Researcher: A phenylalanine just after the first residue of the chain marks this site on ClpC1, the ATP-binding subunit of the Mycolicibacterium ATP-dependent Clp protease.

The target sequence is: MFERYTEEAKELIGHAQLEARHLGHNMLGPEHLLLGALRTDGPVAVVLTEAGLSHPRAVETLRHFCGAEVPPPEGHVPFSDAGRAALGDAMTIADERGDRHIGAEHILLAVTCAEVDLTARLLGEMNVDVAALRARLAATTL

The starting design, a 64-residue minibinder, is: SAERDLVKLTGIKTLVYMFGDDPDIDSVDKALQATKDPEVVEELKKFKADLIKETEEWLRKARQ

Modelled complex:
């Protein structure tokens, strides 16, 4: 299972864990996977920044949504139900596309799928054209 | 780089906990074979020991 995740995808998830800790959040959700992708050096990060996302603005916006800072959690931040669903959906997307790997593009396609979650609200506040973003994410795999 | 390897290590740890009480020890062992940075190696060894301990505690609780 871990063998399918690309090096970029592992880095994305590692950054997502660190982002959740830095924000003082007790669950790792799709919003943290988005922040993690912005921290990678790969093609998906370029697609995100060209769509108008920036890590500092995204963090600032999430802090505003989530309220007061709390002490960072000790150790591991567990996935929320939504975060688990996003990774499951990423695997389904990869399978449906015939991709043997699970890459950052699959994770971000999963993360940007829902229309009414915290991630969708974040993208809306940053004036991101989600349909155009998803089209570019889908075209990133080669 | 050692910093980038440490971030990937964090990603591996996070994915292992997603699967709950059946950790993918093989992925940790593969990472141990792939990295030469002593600080990352030490962290992976600690992580493996913690996984084994947590798995044993999880299984013990599941039998109660």
């Amino acid at each position: 299972m871990f063998e399918r995740y690309t090096e970029e995808a592992k880095e994305l998830i590692g950054h997502a864990q660190l982002e959740a800790r830095h924000l003082g959040h007790n669950m790792l959700g799709p919003e943290h996977l988005l922040l993690g992708a912005l921290r990678t050096d790969g093609p998906v990060a370029v697609v995100l920044t060209e769509a108008g996302l920036s890590h500092p603005r995204a963090v600032e916006t999430l802090r505003h949504f989530c309220g007061a800072e709390v002490p960072p959690p000790e150790g591991h931040v567990p996935f929320s139900d939504a975060g688990r669903a996003a990774l499951g959906d990423a695997m389904t997307i990869a399978d449906e596309r015939g991709d043997r790997h699970i890459g950052a593009e699959h994770i971000l396609l999963a993360v940007t799928c829902a229309e009414v979650d915290l991630t969708a609200r974040l993208l809306g506040e940053m004036n991101v054209d989600v349909a155009a973003l998803r089209a570019r994410l889908a075209a990133t795999t080669l | 780089s050692a910093e980038r390897d440490l971030v990937k290590l964090t990603g591996i740890k996070t994915l292992v906990y997603m699967f709950g009480d059946d950790p993918d020890i093989d992925s940790v062992d593969k990472a141990l074979q792939a990295t030469k940075d002593p600080e990352v190696v030490e962290e992976l060894k600690k992580f493996k020991a913690d996984l084994i301990k947590e798995t044993e505690e999880w299984l013990r609780k599941a039998r109660q």

How do they meet?

Modeller: Every structure and outcome here is a computed prediction, not a laboratory measurement. That phenylalanine, target F2, touches L15, V16 and F19 on the binder's first helix and S27 on its second. Along the first helix, binder R4 and K8 pair with target glutamates, V7 and T10 cover target G14, and M18 lies against target F79, R84 and L87.

Researcher: What does T14->Y/S27->T do to the binder?

Modeller: Predicted affinity decreases sharply. Binder T14 originally fits against target I13 and F79 and hydrogen-bonds to Q17, while binder S27 touches target F2. The variant cannot be placed reliably. Tyrosine may be too large for the threonine's space, but the edits are not separated.

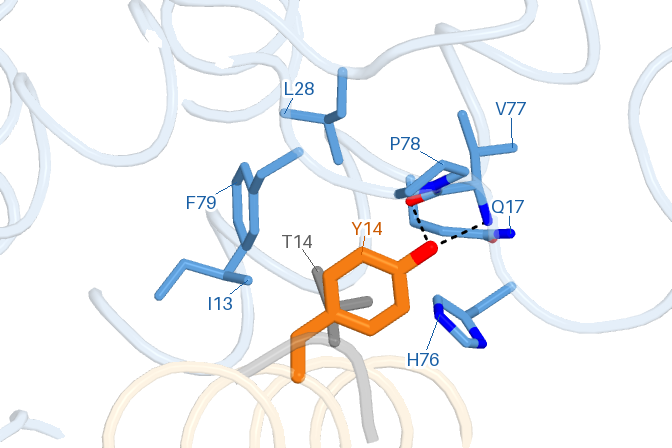
Binder T14->Y near target I13, Q17 and F79, with the old side chain gray, the new one orange and target residues blue. Dashes in these pictures mark polar contacts in a single prediction; a bond that most other predictions lack is treated as absent in the text.

Researcher: And V16->K/D24->V?

Modeller: Predicted affinity decreases, and the binding geometry becomes uncertain. Binder V16 offers target F2 a nonpolar surface, which charged lysine may replace poorly. Binder D24 sits in a loop without a lasting target contact, though valine could affect the fold there.

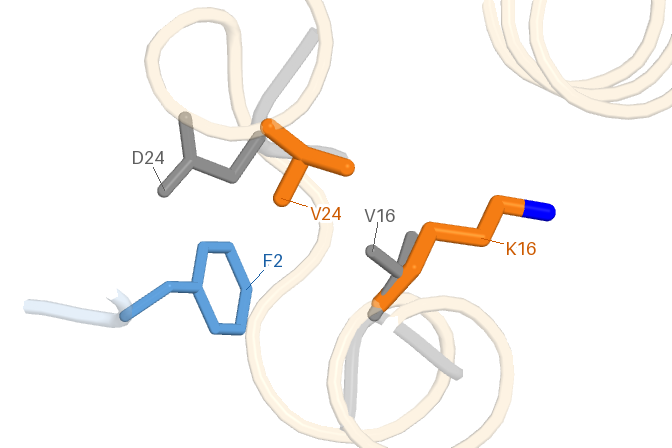
Binder V16->K/D24->V, shown with target F2.

Researcher: How does K8->Y/G11->E fare?

Modeller: There is a large decrease in predicted affinity, with no dependable arrangement of the complex. Tyrosine cannot keep binder K8's salt bridge to target E7. Binder G11 grazes target K10, I13 and G14, where the helices may approach too closely to admit glutamate.

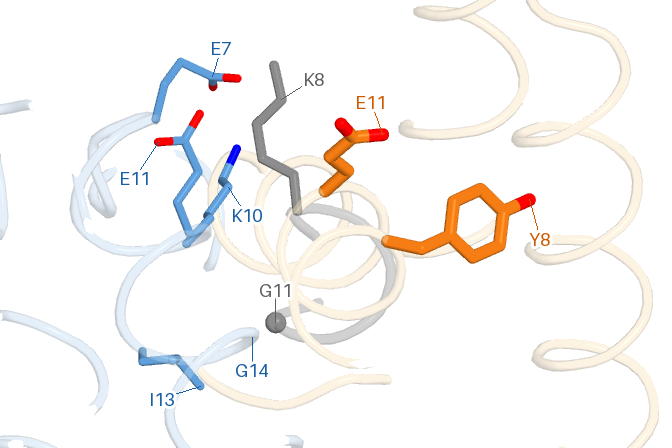
Binder K8->Y/G11->E, laid onto the earlier design's pose, near target E7, K10, E11, I13 and G14.

Researcher: What about L15->V/F19->L?

Modeller: Predicted affinity decreases. Binder L15 nestles against target F2, Y5 and I13, and binder F19 against target M1 and F2. Both replacements are hydrophobic but smaller, so they may underfill this patch, although their positions cannot be assigned confidently.

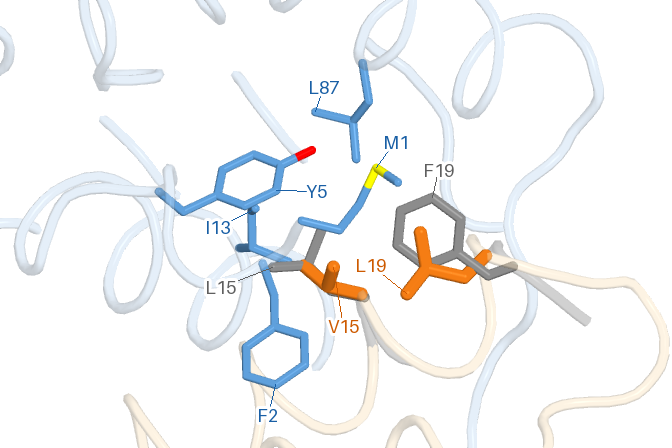
Binder L15->V/F19->L beside target M1, F2, Y5 and I13.

Researcher: What happens with I12->A/K30->N?

Modeller: It decreases predicted affinity, so the starting design remains the best design so far. Binder I12 only brushes target F2 and K10, as binder K30 does target E3. Such light contacts explain little, and the variant has no reliable placement.

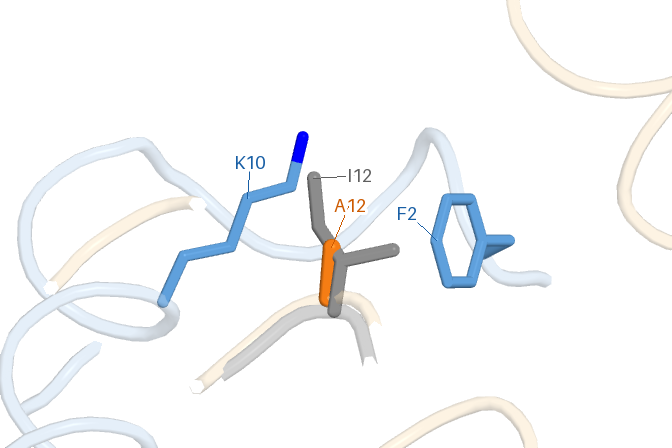
Binder I12->A near target F2 and K10.

Researcher: And S1->N/T14->S/G20->R/P23->G?

Modeller: Predicted affinity increases, and all four edits are carried forward. Binder S14 keeps the hydrogen bond to target Q17 and the contact with F79, but loses I13. The other edited positions have no persistent target contact before or after. Elsewhere, binder K8 reaches target K10, binder F19 reaches target L87, and binder S27 hydrogen-bonds to target E3. The binder may settle differently, but no single edit can take the credit.

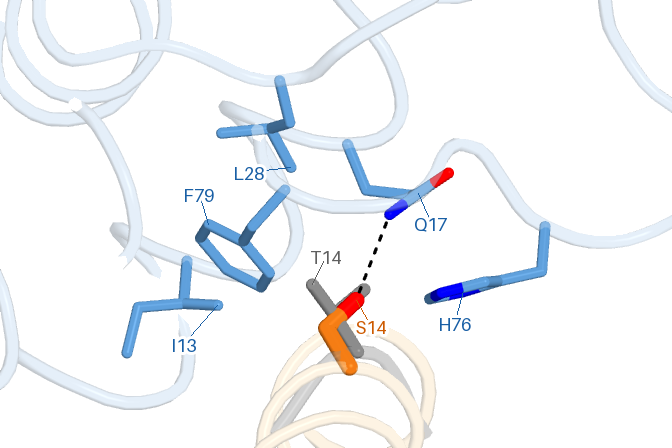
Binder T14->S near target I13, Q17 and F79.

Researcher: From that design, what does T10->Y/S14->Q give?

Modeller: A decrease in predicted affinity. Binder T10 lies against target G14 and Q17, and binder S14 hydrogen-bonds to that same glutamine. Larger side chains could crowd this stretch, though the variant's geometry is too uncertain to show it.

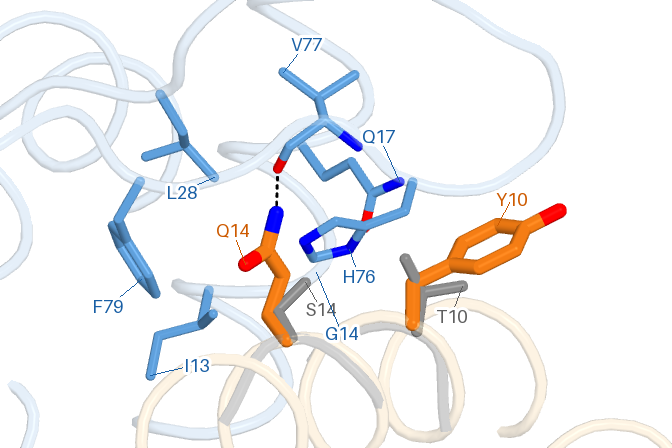
Binder T10->Y/S14->Q around target G14, Q17 and F79.

Researcher: How about Y17->H/P38->L?

Modeller: Predicted affinity increases greatly, making this the best design so far. Binder H17 rests against target H76, as the tyrosine does, and binder loop position 38 has no steady contact with either side chain. Binder F19 gains target F2 and Y5, and binder D21 forms a salt bridge with target R84, while binder K8, V16 and M18 lose some packing. Replacing proline may let the loop relax, but that is an inference, and the edits arrive together.

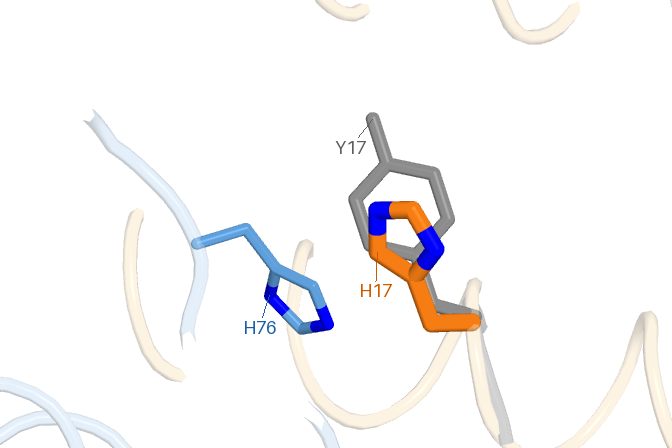
Binder Y17->H beside target H76.

Researcher: What follows from S14->T/T35->V?

Modeller: Predicted affinity increases, and both edits are kept. Back at binder position 14, threonine's methyl group restores contact with target I13, while the Q17 hydrogen bond and F79 contact remain. Binder position 35 does not engage the target in either form. Binder L6 gains target L18 and binder M18 regains target R84, although the salt bridges from binder K8 and D21 go. Serine and threonine each appear in an improved variant, so both seem acceptable.

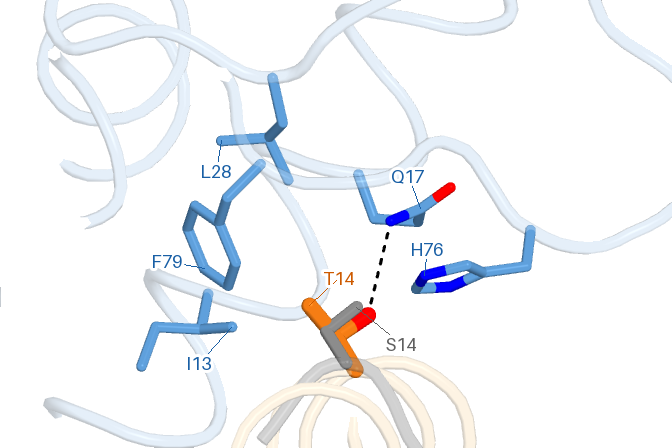
Binder S14->T near target I13, Q17 and F79.

Researcher: And R4->Y/K30->R?

Modeller: Predicted affinity is about unchanged, so neither edit is kept. Binder R4's salt bridge with target E11 gives way to a glancing tyrosine contact. Binder R30, like lysine, touches target F2 and pairs with target E3. A new salt bridge from binder E3 to target R39 may offset the loss.

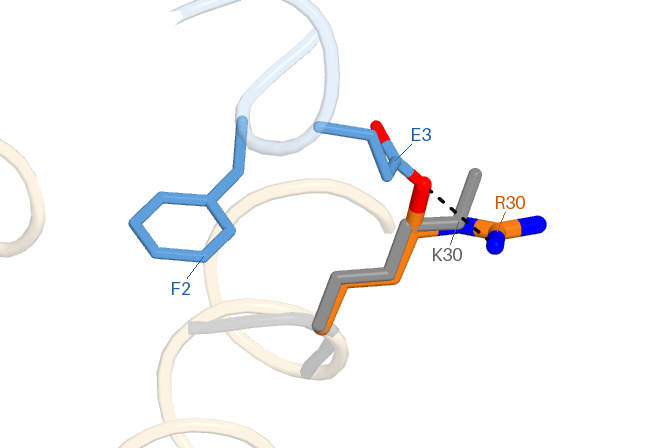
Binder K30->R beside target F2 and E3.

Researcher: What does T14->Q/M18->D/F19->W/A31->V do?

Modeller: It decreases predicted affinity steeply. Binder Q14 keeps threonine's partners and adds target L28, H76 and a hydrogen bond to the V77 backbone. Binder W19 and V31 keep their predecessors' partners too. Binder D18 forms a salt bridge with target R84 but loses L87, and binder L6 and T10 leave target L18. Putting a charge against target F79 may cost more than the added contacts repay.

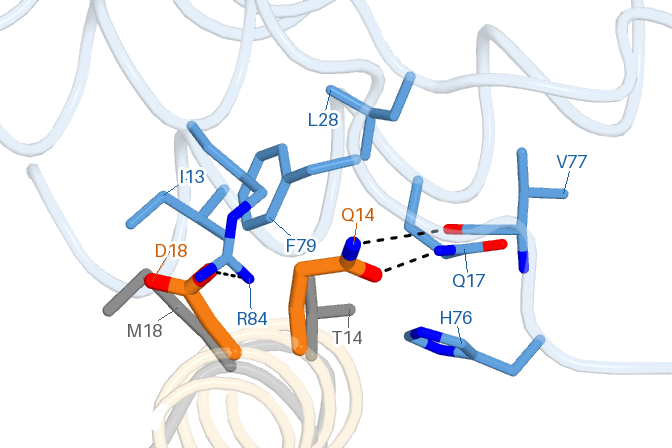
Binder T14->Q/M18->D among target Q17, L28, H76, V77, F79 and R84.

Researcher: And F19->L/S27->V/K30->H/A31->F?

Modeller: Predicted affinity decreases. Binder F31 takes over target M1, F2 and Y5 from binder position 19, where leucine no longer holds a contact. Binder V27 lacks serine's hydroxyl and loses the hydrogen bonds to the backbone of target M1 and F2, while binder H30 loses the salt bridge to target E3. The relocated ring apparently does not make up for these losses.

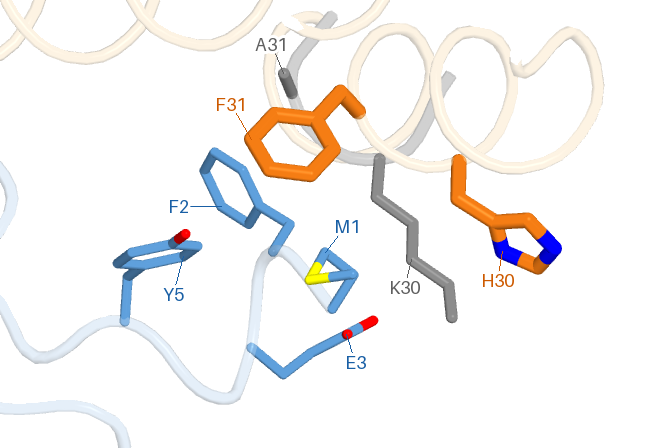
Binder K30->H/A31->F near target M1, F2, E3 and Y5.

Researcher: What about H17->Y/E57->D?

Modeller: Predicted affinity holds about level. Either ring at binder position 17 touches target H76, and position 57, in the binder's third helix, has no stable target contact either way. This suggests that histidine alone does not explain the large gain from Y17->H/P38->L.

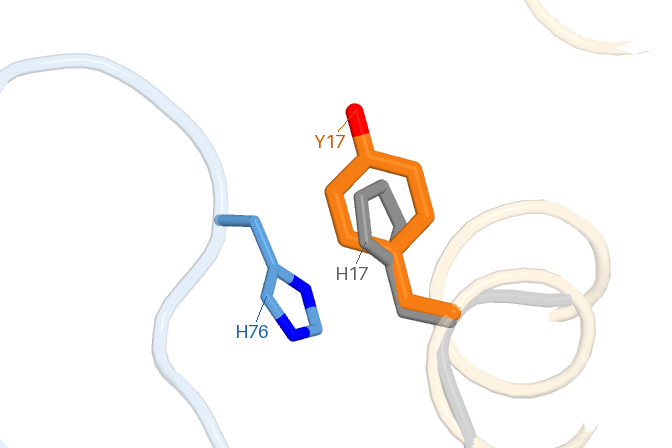
Binder H17->Y next to target H76.

Researcher: And T10->V/H17->Y?

Modeller: There is little change in predicted affinity, and the best design so far keeps T10 and H17. Valine resembles threonine in shape and covers the same target G14, Q17 and L18, so the hydroxyl seems dispensable at binder position 10. Binder Y17 again meets target H76, while binder L6 slips off target L18.

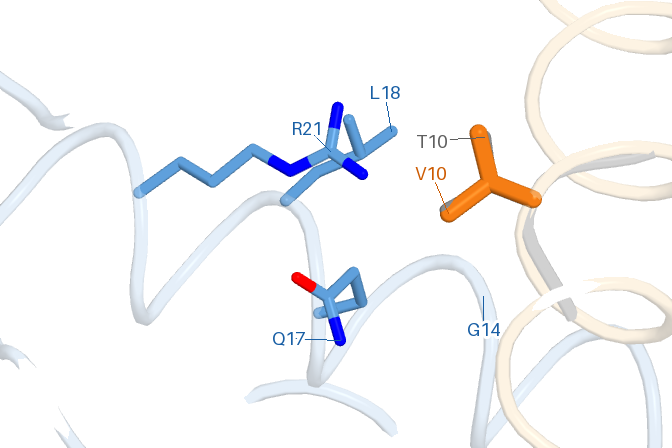
Binder T10->V near target G14, Q17 and L18.

Researcher: How does G11->F/M18->D turn out?

Modeller: Predicted affinity decreases. Where glycine makes only faint contact, binder F11 presses against target F2, Y5, K10 and I13. However, binder I12 loses target F2, and binder T14 and L15 lose target I13, so the ring may displace its neighbours. Binder D18 again pairs with target R84 and gives up L87, which could also contribute.

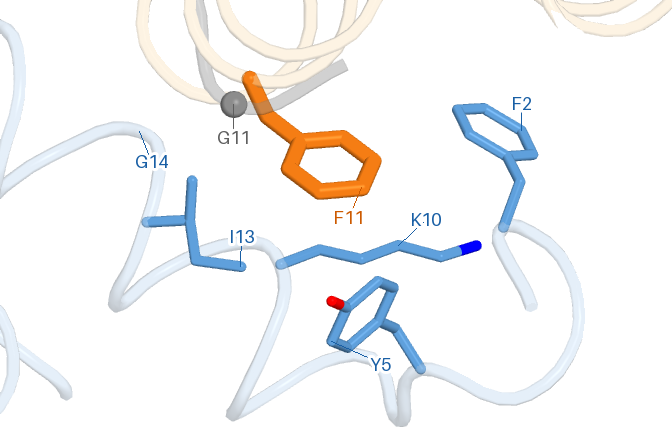
Binder G11->F among target F2, Y5, K10 and I13.

Researcher: What does G11->R/S27->F give?

Modeller: A large decrease in predicted affinity, with no trustworthy placement. Arginine puts a long, charged side chain where binder G11 skims the target helix. Phenylalanine cannot make binder S27's hydrogen bonds to the backbone of target M1 and F2. Either could disrupt the fit.

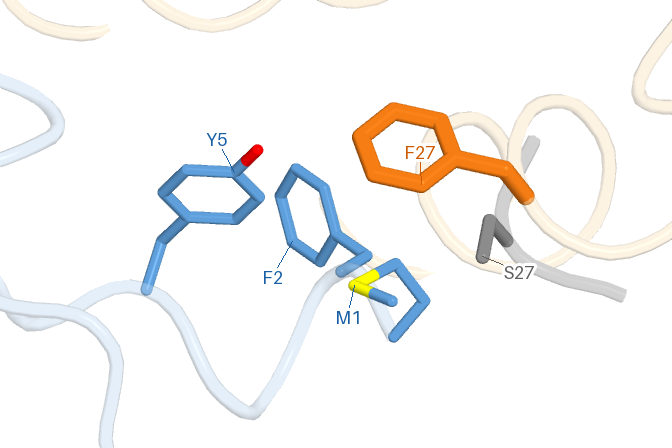
Binder S27->F near target M1, F2 and Y5.

Researcher: And R4->P/A31->S?

Modeller: Predicted affinity stays roughly the same, and the edits are not adopted. Binder P4 loses the salt bridge to target E11, again suggesting that this pair is optional. Binder S31, nearly as small as alanine, still touches target F2, though binder S27 no longer lies against that residue.

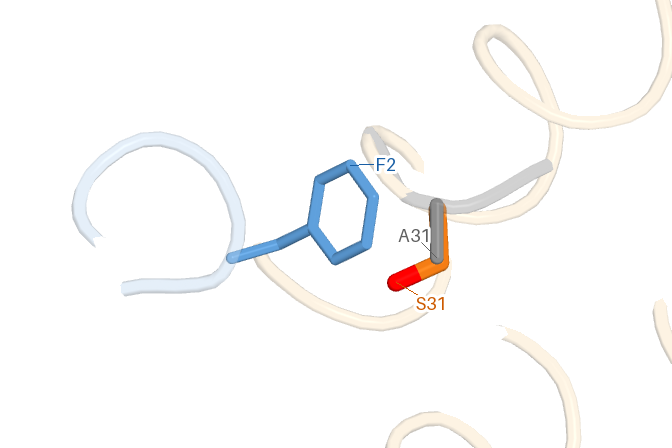
Binder A31->S beside target F2.

Researcher: What happens with V7->S/M18->D/S27->V/A31->V?

Modeller: Predicted affinity decreases. Binder S7 keeps target E11 and H15 but loses G14. Binder D18 trades contact with target L87 for the R84 salt bridge, and binder V27 drops the backbone hydrogen bonds. Binder V31 still meets target F2. With several losses together, none can be singled out.

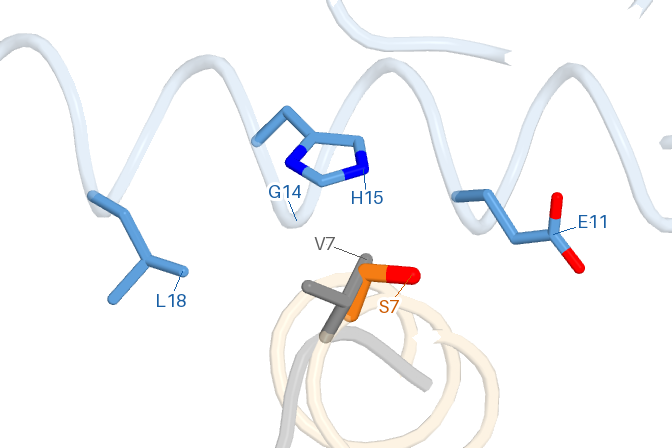
Binder V7->S near target E11, G14 and H15.

Researcher: And G11->I/D22->E?

Modeller: Predicted affinity decreases sharply. Binder I11 now bears on target K10, E11 and G14, while binder V7 loses target E11 and G14 and binder L6 loses target L18. The branched side chain may shift the helix. Binder E22 also loses aspartate's salt bridge to target R84, despite having the same charge.

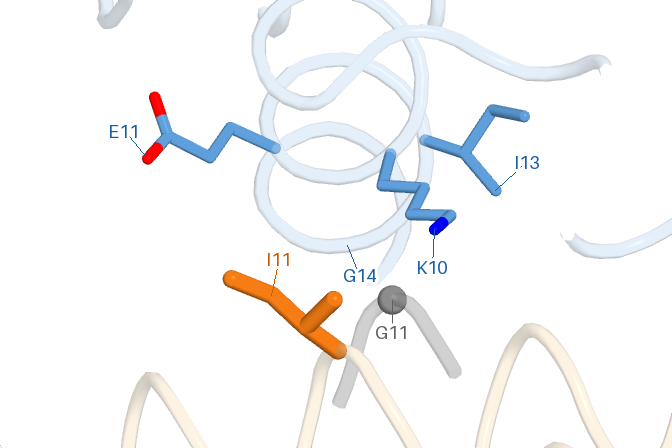
Binder G11->I among target K10, E11, I13 and G14.

Researcher: Which design is best overall?

Modeller: The one reached with S14->T/T35->V, whose predicted affinity is far above the start's and whose interface is modelled confidently. With position 14 back to threonine, its net edits are S1->N/Y17->H/G20->R/P23->G/T35->V/P38->L.

Its sequence is: NAERDLVKLTGIKTLVHMFRDDGDIDSVDKALQAVKDLEVVEELKKFKADLIKETEEWLRKARQ

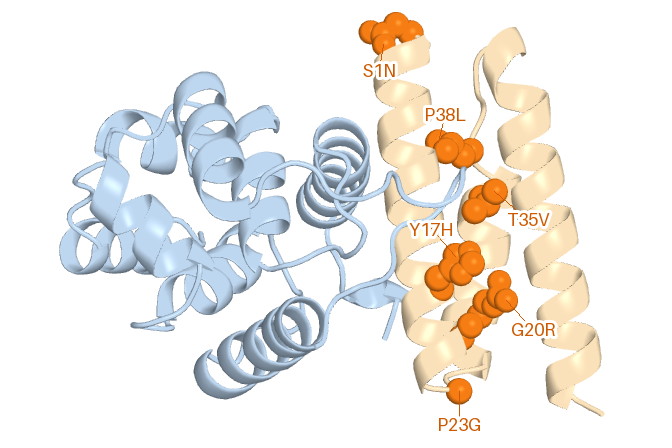
The whole final complex, with the target pale blue, the binder pale orange and side chains that differ from the start as orange spheres.

Researcher: So what does this target want from a binder?

Modeller: The predictions favor a hydrophobic surround for target F2, with binder L15 and F19 also covering target Y5, and binder I12, A31 and A34 closing in. Beside it, they favor serine at binder position 27 to hydrogen-bond with the target backbone, and lysine or arginine at 30 to pair with target E3.

Along the binder's first helix, they favor valine at 7, threonine or valine at 10, glycine at 11, and a small hydroxyl side chain at 14 for target Q17. Histidine or tyrosine serves at 17. Methionine at 18 suits target F79, R84 and L87, with binder D22 supplying the charge partner for that arginine. Most retained edits lie outside the interface, so the supporting fold may matter too.

Because edits mostly come in groups, the cautions are inferences. The predictions disfavor bulk at binder positions 11 and 14, aspartate at 18, smaller side chains at 15 and 19, and replacing the serine at 27, even when the new side chain adds contacts of its own.